Designing a minibinder against a polymerase beta nucleotidyltransferase domain

The binder covers a surface that runs from a leucine-bearing loop, along a helix rich in charged residues, across a short strand and onto a proline-containing loop. This surface belongs to a polymerase beta nucleotidyltransferase domain-containing protein from Ectothiorhodospiraceae, and the binder is an 80-residue helical miniprotein. All structures and binding effects here are model predictions, not experimental findings.

Target sequence: MILEMSDSPLATLLRTRLAEQDAVIAAYLFGSHARGEAGPDSDIDLAVLTTEPMSRSLLDPLARLEMDLSDTPGRRVDLVDLHSAPPDLVHRILRDGHLLLDRDPDRRAVFEVAARNAYFDVLPYLQEYRRGARSH

Starting binder sequence: SELSDEELAEQWRAEAAEAIDEYGYPTVRRVLRSRARRYLSELPYDPERYARMAREYARRFRVLSEAYVEWRRRRGLRPR

Predicted complex (target, then binder):
Amino acid sequence: MILEMSDSPLATLLRTRLAEQDAVIAAYLFGSHARGEAGPDSDIDLAVLTTEPMSRSLLDPLARLEMDLSDTPGRRVDLVDLHSAPPDLVHRILRDGHLLLDRDPDRRAVFEVAARNAYFDVLPYLQEYRRGARSH
Amino acid sequence: SELSDEELAEQWRAEAAEAIDEYGYPTVRRVLRSRARRYLSELPYDPERYARMAREYARRFRVLSEAYVEWRRRRGLRPR
Repeated sequence: MILEMSDSPLATLLRTRLAEQDAVIAAYLFGSHARGEAGPDSDIDLAVLTTEPMSRSLLDPLARLEMDLSDTPGRRVDLVDLHSAPPDLVHRILRDGHLLLDRDPDRRAVFEVAARNAYFDVLPYLQEYRRGARSH
Repeated sequence: SELSDEELAEQWRAEAAEAIDEYGYPTVRRVLRSRARRYLSELPYDPERYARMAREYARRFRVLSEAYVEWRRRRGLRPR
């Protein structure tokens, strides 16, 4: 029996810490933890939608949060800014991720439409790359 | 824009030093590596952009390492 993600101590910790950041509109857990495939050494993959894109500064509040969460031994947190992430990664996160926090469903829906459009804009190039990669 | 390449590098050095002081070098390095991995692995369809980002992150890792050496030196710490 696998506990639902919303009931786990990890999900509760992540939700609480992400909710402390006023700029976070929505957040997703993705990767192996979202698929129920995480082992003890798996990275914790988080994605956030914010009111403004994260700056590239190491001192951005969300970069600080990522570093603070990762300062626990044996815990590696990888935080993705959905504004800046490549379209195919965003597509996978929205397809497979578990929603941890949603402060503004309407803004989230607008983002999801924009992300879908961005994915379709690059899809022909991704299909060509994938055909080449499969040939190897 | 507003900052020269040298001014941007110096800004990054100052940020790295502050981050190392607050969070420690291993944590800062891990976060930077995670970002590099993400951007480099998620741009397979644009090899010129990939190469540009790879060079940028190589530079950022060099600056982070230099900031750490200086951080240790200023505090009188021995290599560990």

The binder's first helix lies against target residues S57, L58, L59 and R64. Its second helix crosses target M67 and D78 and continues toward P86 and L126. Mutations always refer to the binder, and each variant is compared with the parent sequence, meaning the best design so far.

Variant 1. Binding after A19->P/Y23->F/V31->T/R37->L is predicted to be far worse than that of the parent sequence. In the parent, A19, Y23 and V31 rest on the target's L58 and its R64 to D68 stretch, while R37 pairs with target D43 and D78. The variant has no reliable pose. A proline disrupting the first helix and the loss of those salt bridges are both plausible causes.

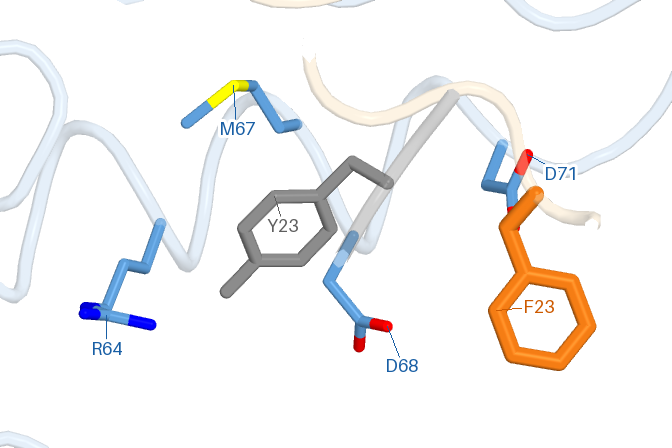
Y23->F placed on the parent's pose near target R64, M67, D68 and D71, with the old side chain gray, the new one orange and target residues blue. Throughout, dashed lines are the polar contacts of just the one model drawn; the description keeps to bonds found in a majority of the models.

Variant 2. The computed verdict on E15->D/E42->N/L43->W is reduced binding. E15 hydrogen-bonds to target S57 and lies against L59, whereas the shorter aspartate only grazes that loop. N42 keeps contact with target P86 but gives up L89 and a salt bridge to R92. W43 gains packing on target P86 and P87, apparently too little to compensate.

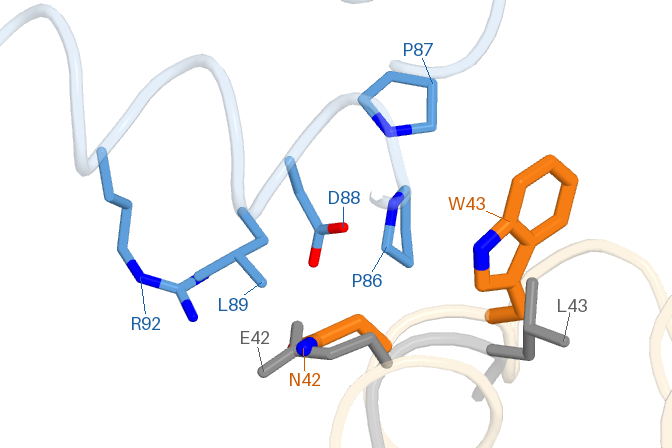
E42->N/L43->W beside target P86, P87, D88, L89 and R92.

Variant 3. Applied to the parent sequence, Y45->A is predicted to disfavor binding. The tyrosine packs against target Y125 and L126, while alanine hardly reaches Y125. This lone mutation suggests that position 45 needs enough bulk to cover the nonpolar patch.

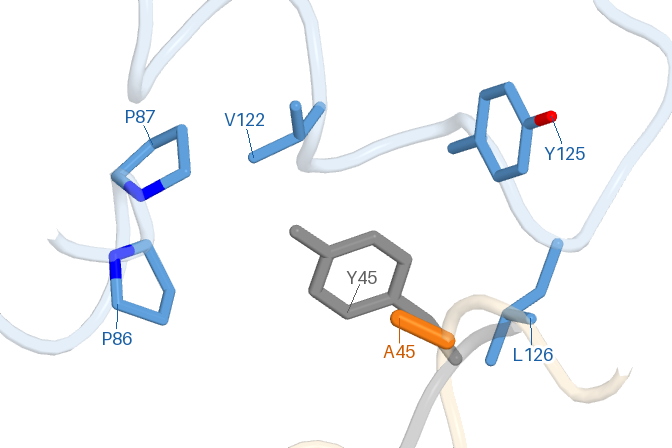
Y45->A with target P86, P87, V122, Y125 and L126.

Variant 4. The expected effect of E22->D/V28->F/R38->E/E42->Q on affinity is detrimental. D22 loses the salt bridge to target R64, and E38 loses the one to target D78, putting an acid against target D81. F28 adds contact with target L59, and Q42 bonds to the target's S84 backbone. The whole pose shifts, so the lost charge pairs are only a likely explanation.

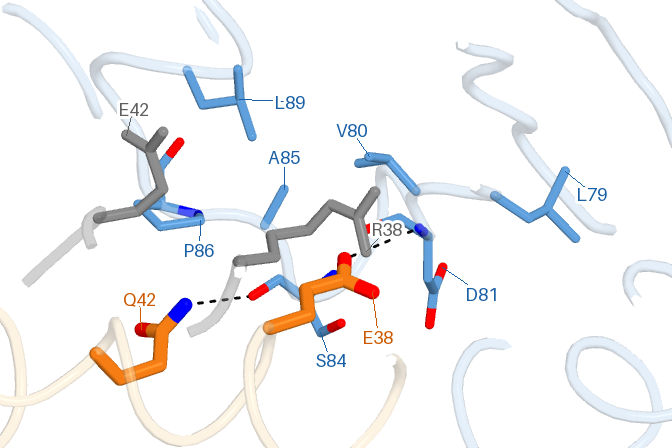
R38->E/E42->Q near target V80, D81, S84, P86 and L89.

Variant 5. If we introduce Y23->V/R30->Q/E42->K, the model gives us much looser binding. No dependable pose emerges. Valine probably cannot span target R64, M67 and D68 as Y23 does, and glutamine may lose R30's hold on target S70 and R76. Lysine at 42 also reverses a charge that pairs with target R92.

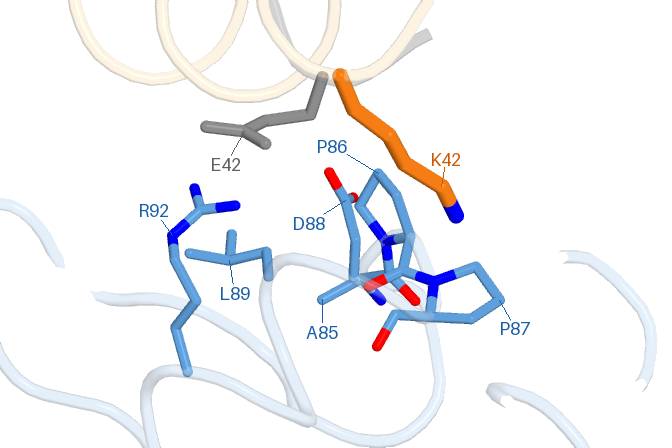
E42->K placed on the parent's pose near target P86, D88, L89 and R92.

Variant 6. Should E15->A/E18->L/R30->W/Y39->V be made, predicted recognition of the target deteriorates sharply. The new side chains cannot supply E15's hydrogen bond to target S57 or E18's salt bridge to R64, and a rigid ring replaces R30 beside target S70. Y39 only brushes target S84 in the parent. Without a trustworthy pose, the blame cannot be divided.

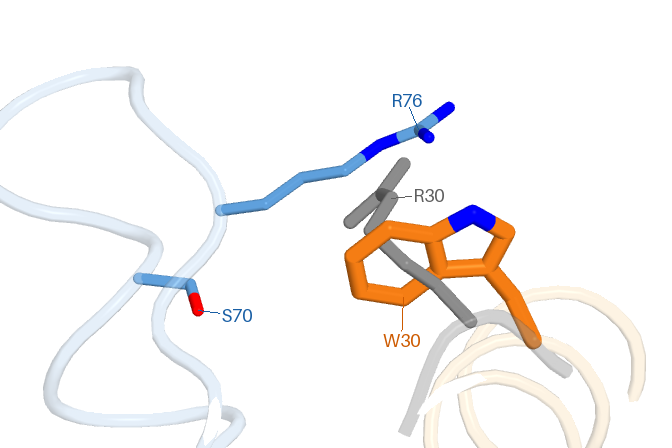
R30->W beside target S70 and R76.

Variant 7. Modelled binding after E15->Y/R30->K/Y39->S is far worse than that of the parent sequence. Tyrosine may be too bulky for E15's place against target S57 and L59. Lysine keeps R30's charge but lacks its flat, hydrogen-bonding guanidinium group. Both ideas are tentative, since the complex cannot be modelled with confidence.

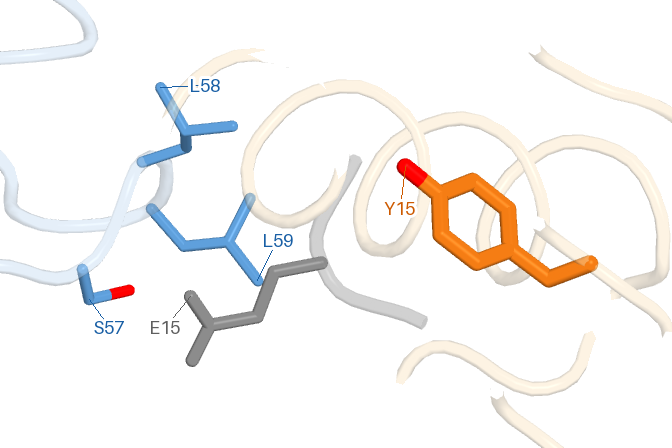
E15->Y placed on the parent's pose beside target S57, L58 and L59.

Variant 8. The predicted verdict on E18->L/Y23->Q/T27->L/R35->K is reduced binding. L18 loses the salt bridge to target R64, and L27 loses the hydrogen bond to target D71. Q23 touches target M67 and bonds to D68 but no longer lies along R64. K35 preserves the pairing with target E66, so the weaker hold around R64 is a reasonable suspect.

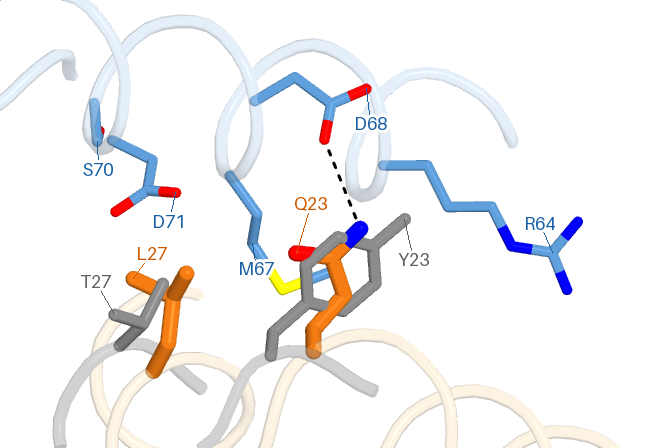
Y23->Q/T27->L against target R64, M67, D68, S70 and D71.

Variant 9. Applied to the parent sequence, E22->M/Y23->Q/R37->L strongly disfavors binding in the model. It removes the groups that form salt bridges to target R64, D43 and D78, along with the ring over M67. No convincing pose remains. Variant 8 retains a pose with Q23, which suggests that the lost charges add to the damage.

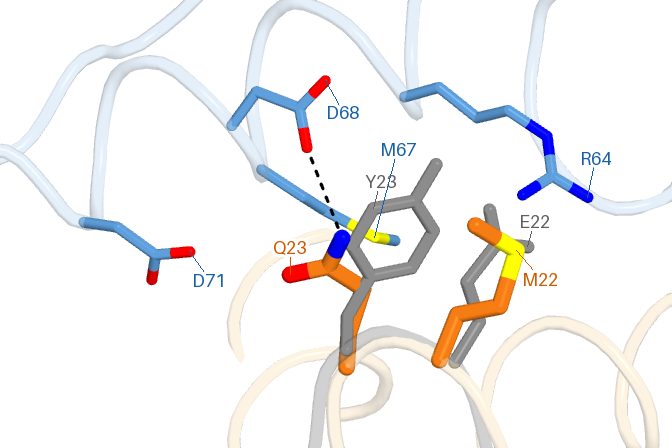
E22->M/Y23->Q near target R64, M67, D68 and D71.

Variant 10. The expected effect of E42->A on affinity is beneficial. The glutamate pairs with target R92 but also sits close to the like charge of D88. Alanine gives up both, keeping contact with target P86, and binder R30 rearranges to bond with the target's V77 backbone. Relief of repulsion may explain the gain. Asparagine and glutamine also remove the charge, but other mutations could mask any benefit in variants 2 and 4. This variant becomes the parent sequence.

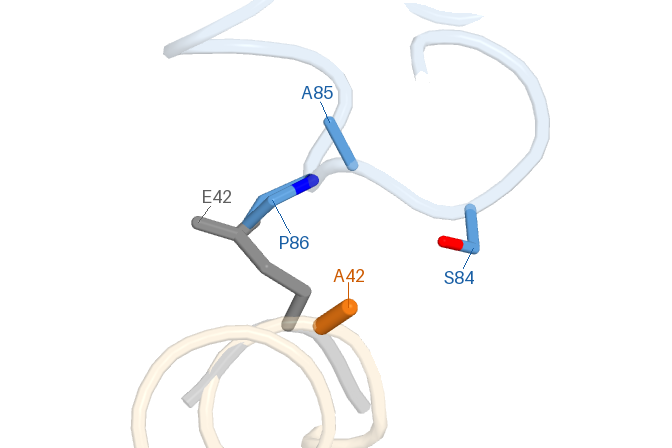
E42->A near target S84, A85 and P86, with the earlier binder placed on the new pose.

Variant 11. If we introduce Y25->F/S34->R/R38->F/Y45->I, the prediction is tighter binding. S34 offers target D78 a hydrogen bond, whereas R34 forms salt bridges with both E66 and D78. F38 trades arginine's salt bridges for packing on target A85, P86 and L89. I45 moves from tyrosine's current contact, target V122, to P86, P87 and L126, while position 25 stays off the interface. The chemistry seems better sorted, with arginine facing acids and nonpolar groups facing prolines and leucines. All four mutations are carried forward.

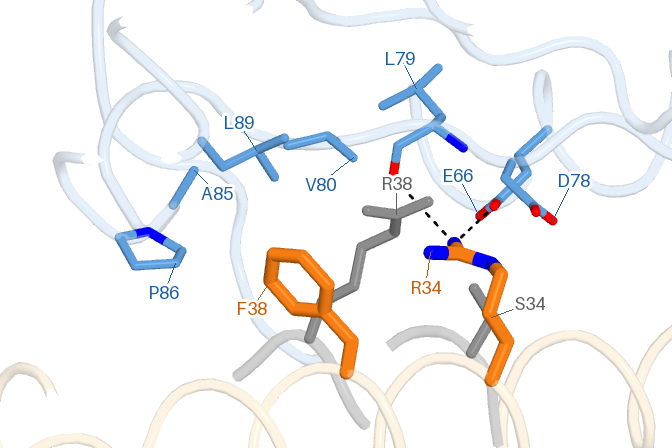
S34->R/R38->F against target E66, D78, V80, A85, P86 and L89.

Variant 12. Should Q11->M/A17->P/M53->K be made, recognition of the target is expected to improve. K53 packs on target S84, which methionine only skims. M11 gains a faint contact with target R56 and S57, and position 17 has no stable contact before or after. Binder L8 and W12 gain contacts with target R56, so the first helix may be seated better, though no single mutation can be credited. This variant becomes the parent sequence.

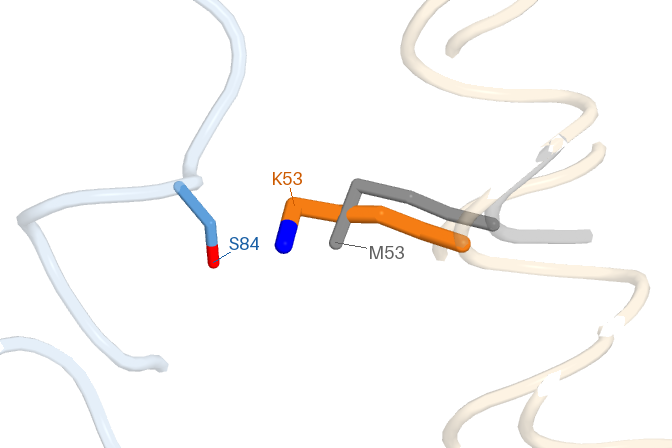
M53->K beside target S84.

Variant 13. Binding after R34->S is predicted to be far worse than that of the parent sequence. Arginine links target E66 and D78 and bonds to the L79 backbone, while serine keeps only a hydrogen bond to D78. This reversion isolates one mutation from variant 11 and indicates that a long, positive side chain matters greatly here, at least with F38 present.

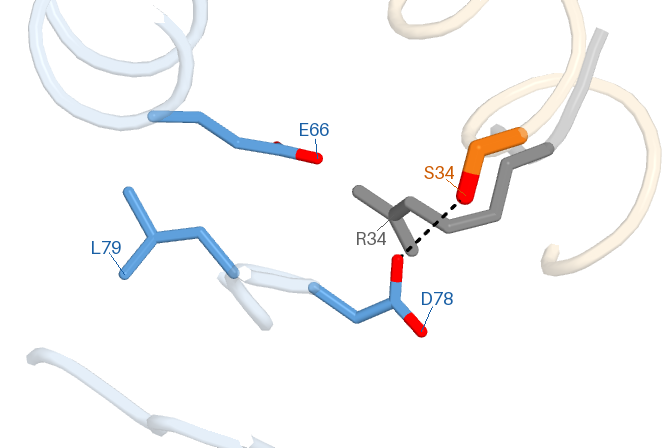
R34->S with target E66, D78 and L79.

Variant 14. The computed verdict on E15->H/I45->K/Y50->V/E56->Y is greatly reduced binding. In the parent, E15 grips the target's S57 to L59 loop, I45 and Y50 lie on target P86, and binder E56 pairs with target R56. The variant yields no reliable pose. A charge on the nonpolar patch, or any of the other changes, could be responsible.

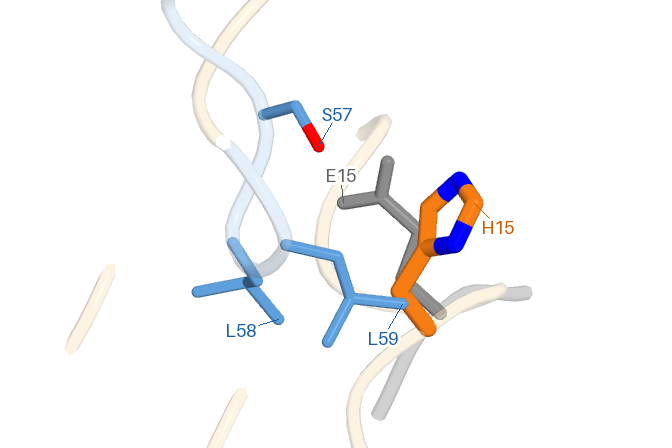
E15->H placed on the parent's pose beside target S57, L58 and L59.

Variant 15. Applied to the parent sequence, E10->A is predicted to disfavor binding. Neither side chain makes a lasting contact with the target, so direct contacts do not explain the result. The effect may be indirect, since binder E15 loses its bond to target S57, and both E15 and E18 leave target L59.

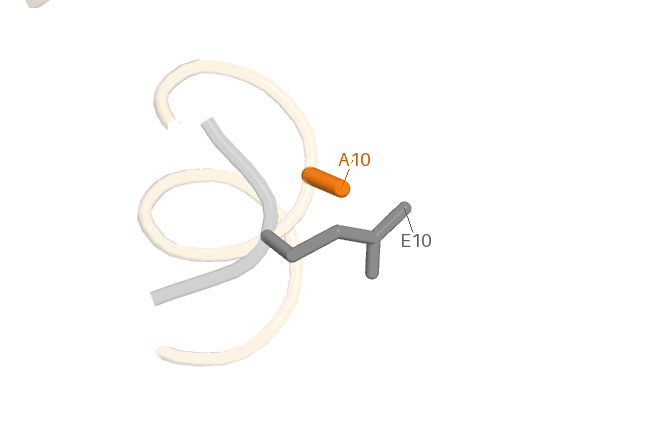
E10->A, with no target residue near enough to draw.

Variant 16. The expected effect of A19->F/Y39->K/E56->A/R60->E on affinity is strongly detrimental. In the parent, Y39 bonds to target S84, binder E56 pairs with target R56, and binder R60 holds that residue's backbone despite their like charges. These contacts are all at risk, and F19 may crowd target L59. With no credible pose, the cause stays unresolved.

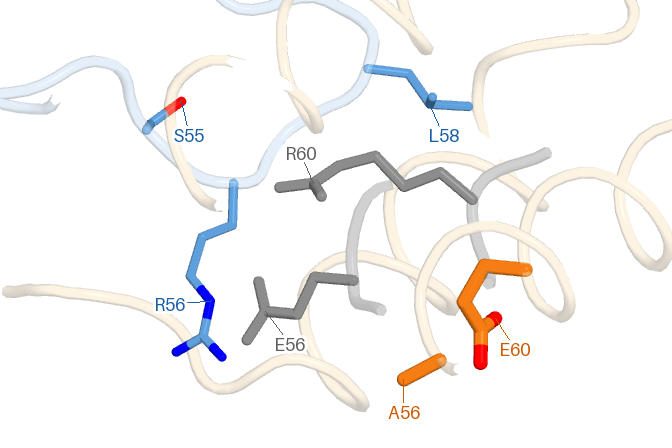
E56->A/R60->E placed on the parent's pose near target S55, R56 and L58.

The best design overall is variant 12, which carries Q11->M/A17->P/Y25->F/S34->R/R38->F/E42->A/Y45->I/M53->K. It is predicted to bind far better than the starting design, and its interface is modelled with confidence.

Final binder sequence: SELSDEELAEMWRAEAPEAIDEYGFPTVRRVLRRRARFYLSALPIDPERYARKAREYARRFRVLSEAYVEWRRRRGLRPR

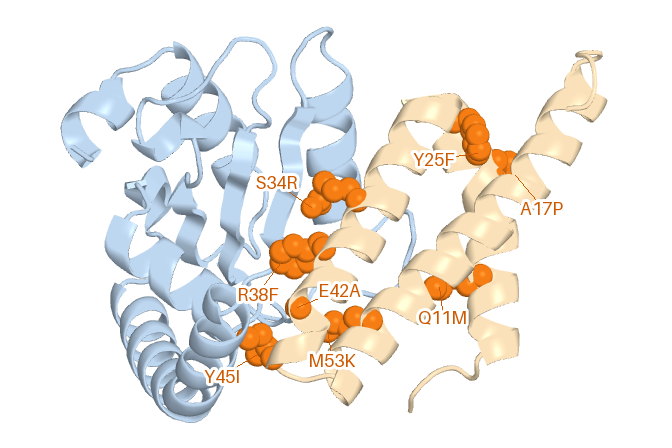
The whole final complex, with the target pale blue, the binder pale orange and side chains that differ from the start as orange spheres.

The predictions favor a binder that matches each part of this surface in turn. Single mutations give the clearest guidance: arginine at 34 to reach target E66 and D78, a small neutral residue at 42 beside target P86, and more bulk than alanine at 45. Isoleucine at 45 and phenylalanine at 38 suit the nonpolar patch around target P86, L89 and L126, although their support comes from a combined variant.

With less certainty, the predictions favor keeping E15 on the target's S57 loop, acids at 18 and 22 facing target R64, Y23 over target M67, and R30 beside target S70. Binder Y39 and Y50 supply hydrogen bonds around target S84, while binder W12, E56 and R60 hold target R56. The models argue against shortening or neutralizing the salt-bridging residues at 18, 22 and 34, placing charges at 42 or 45, and assuming that a residue such as E10 is free to change because it does not touch the target.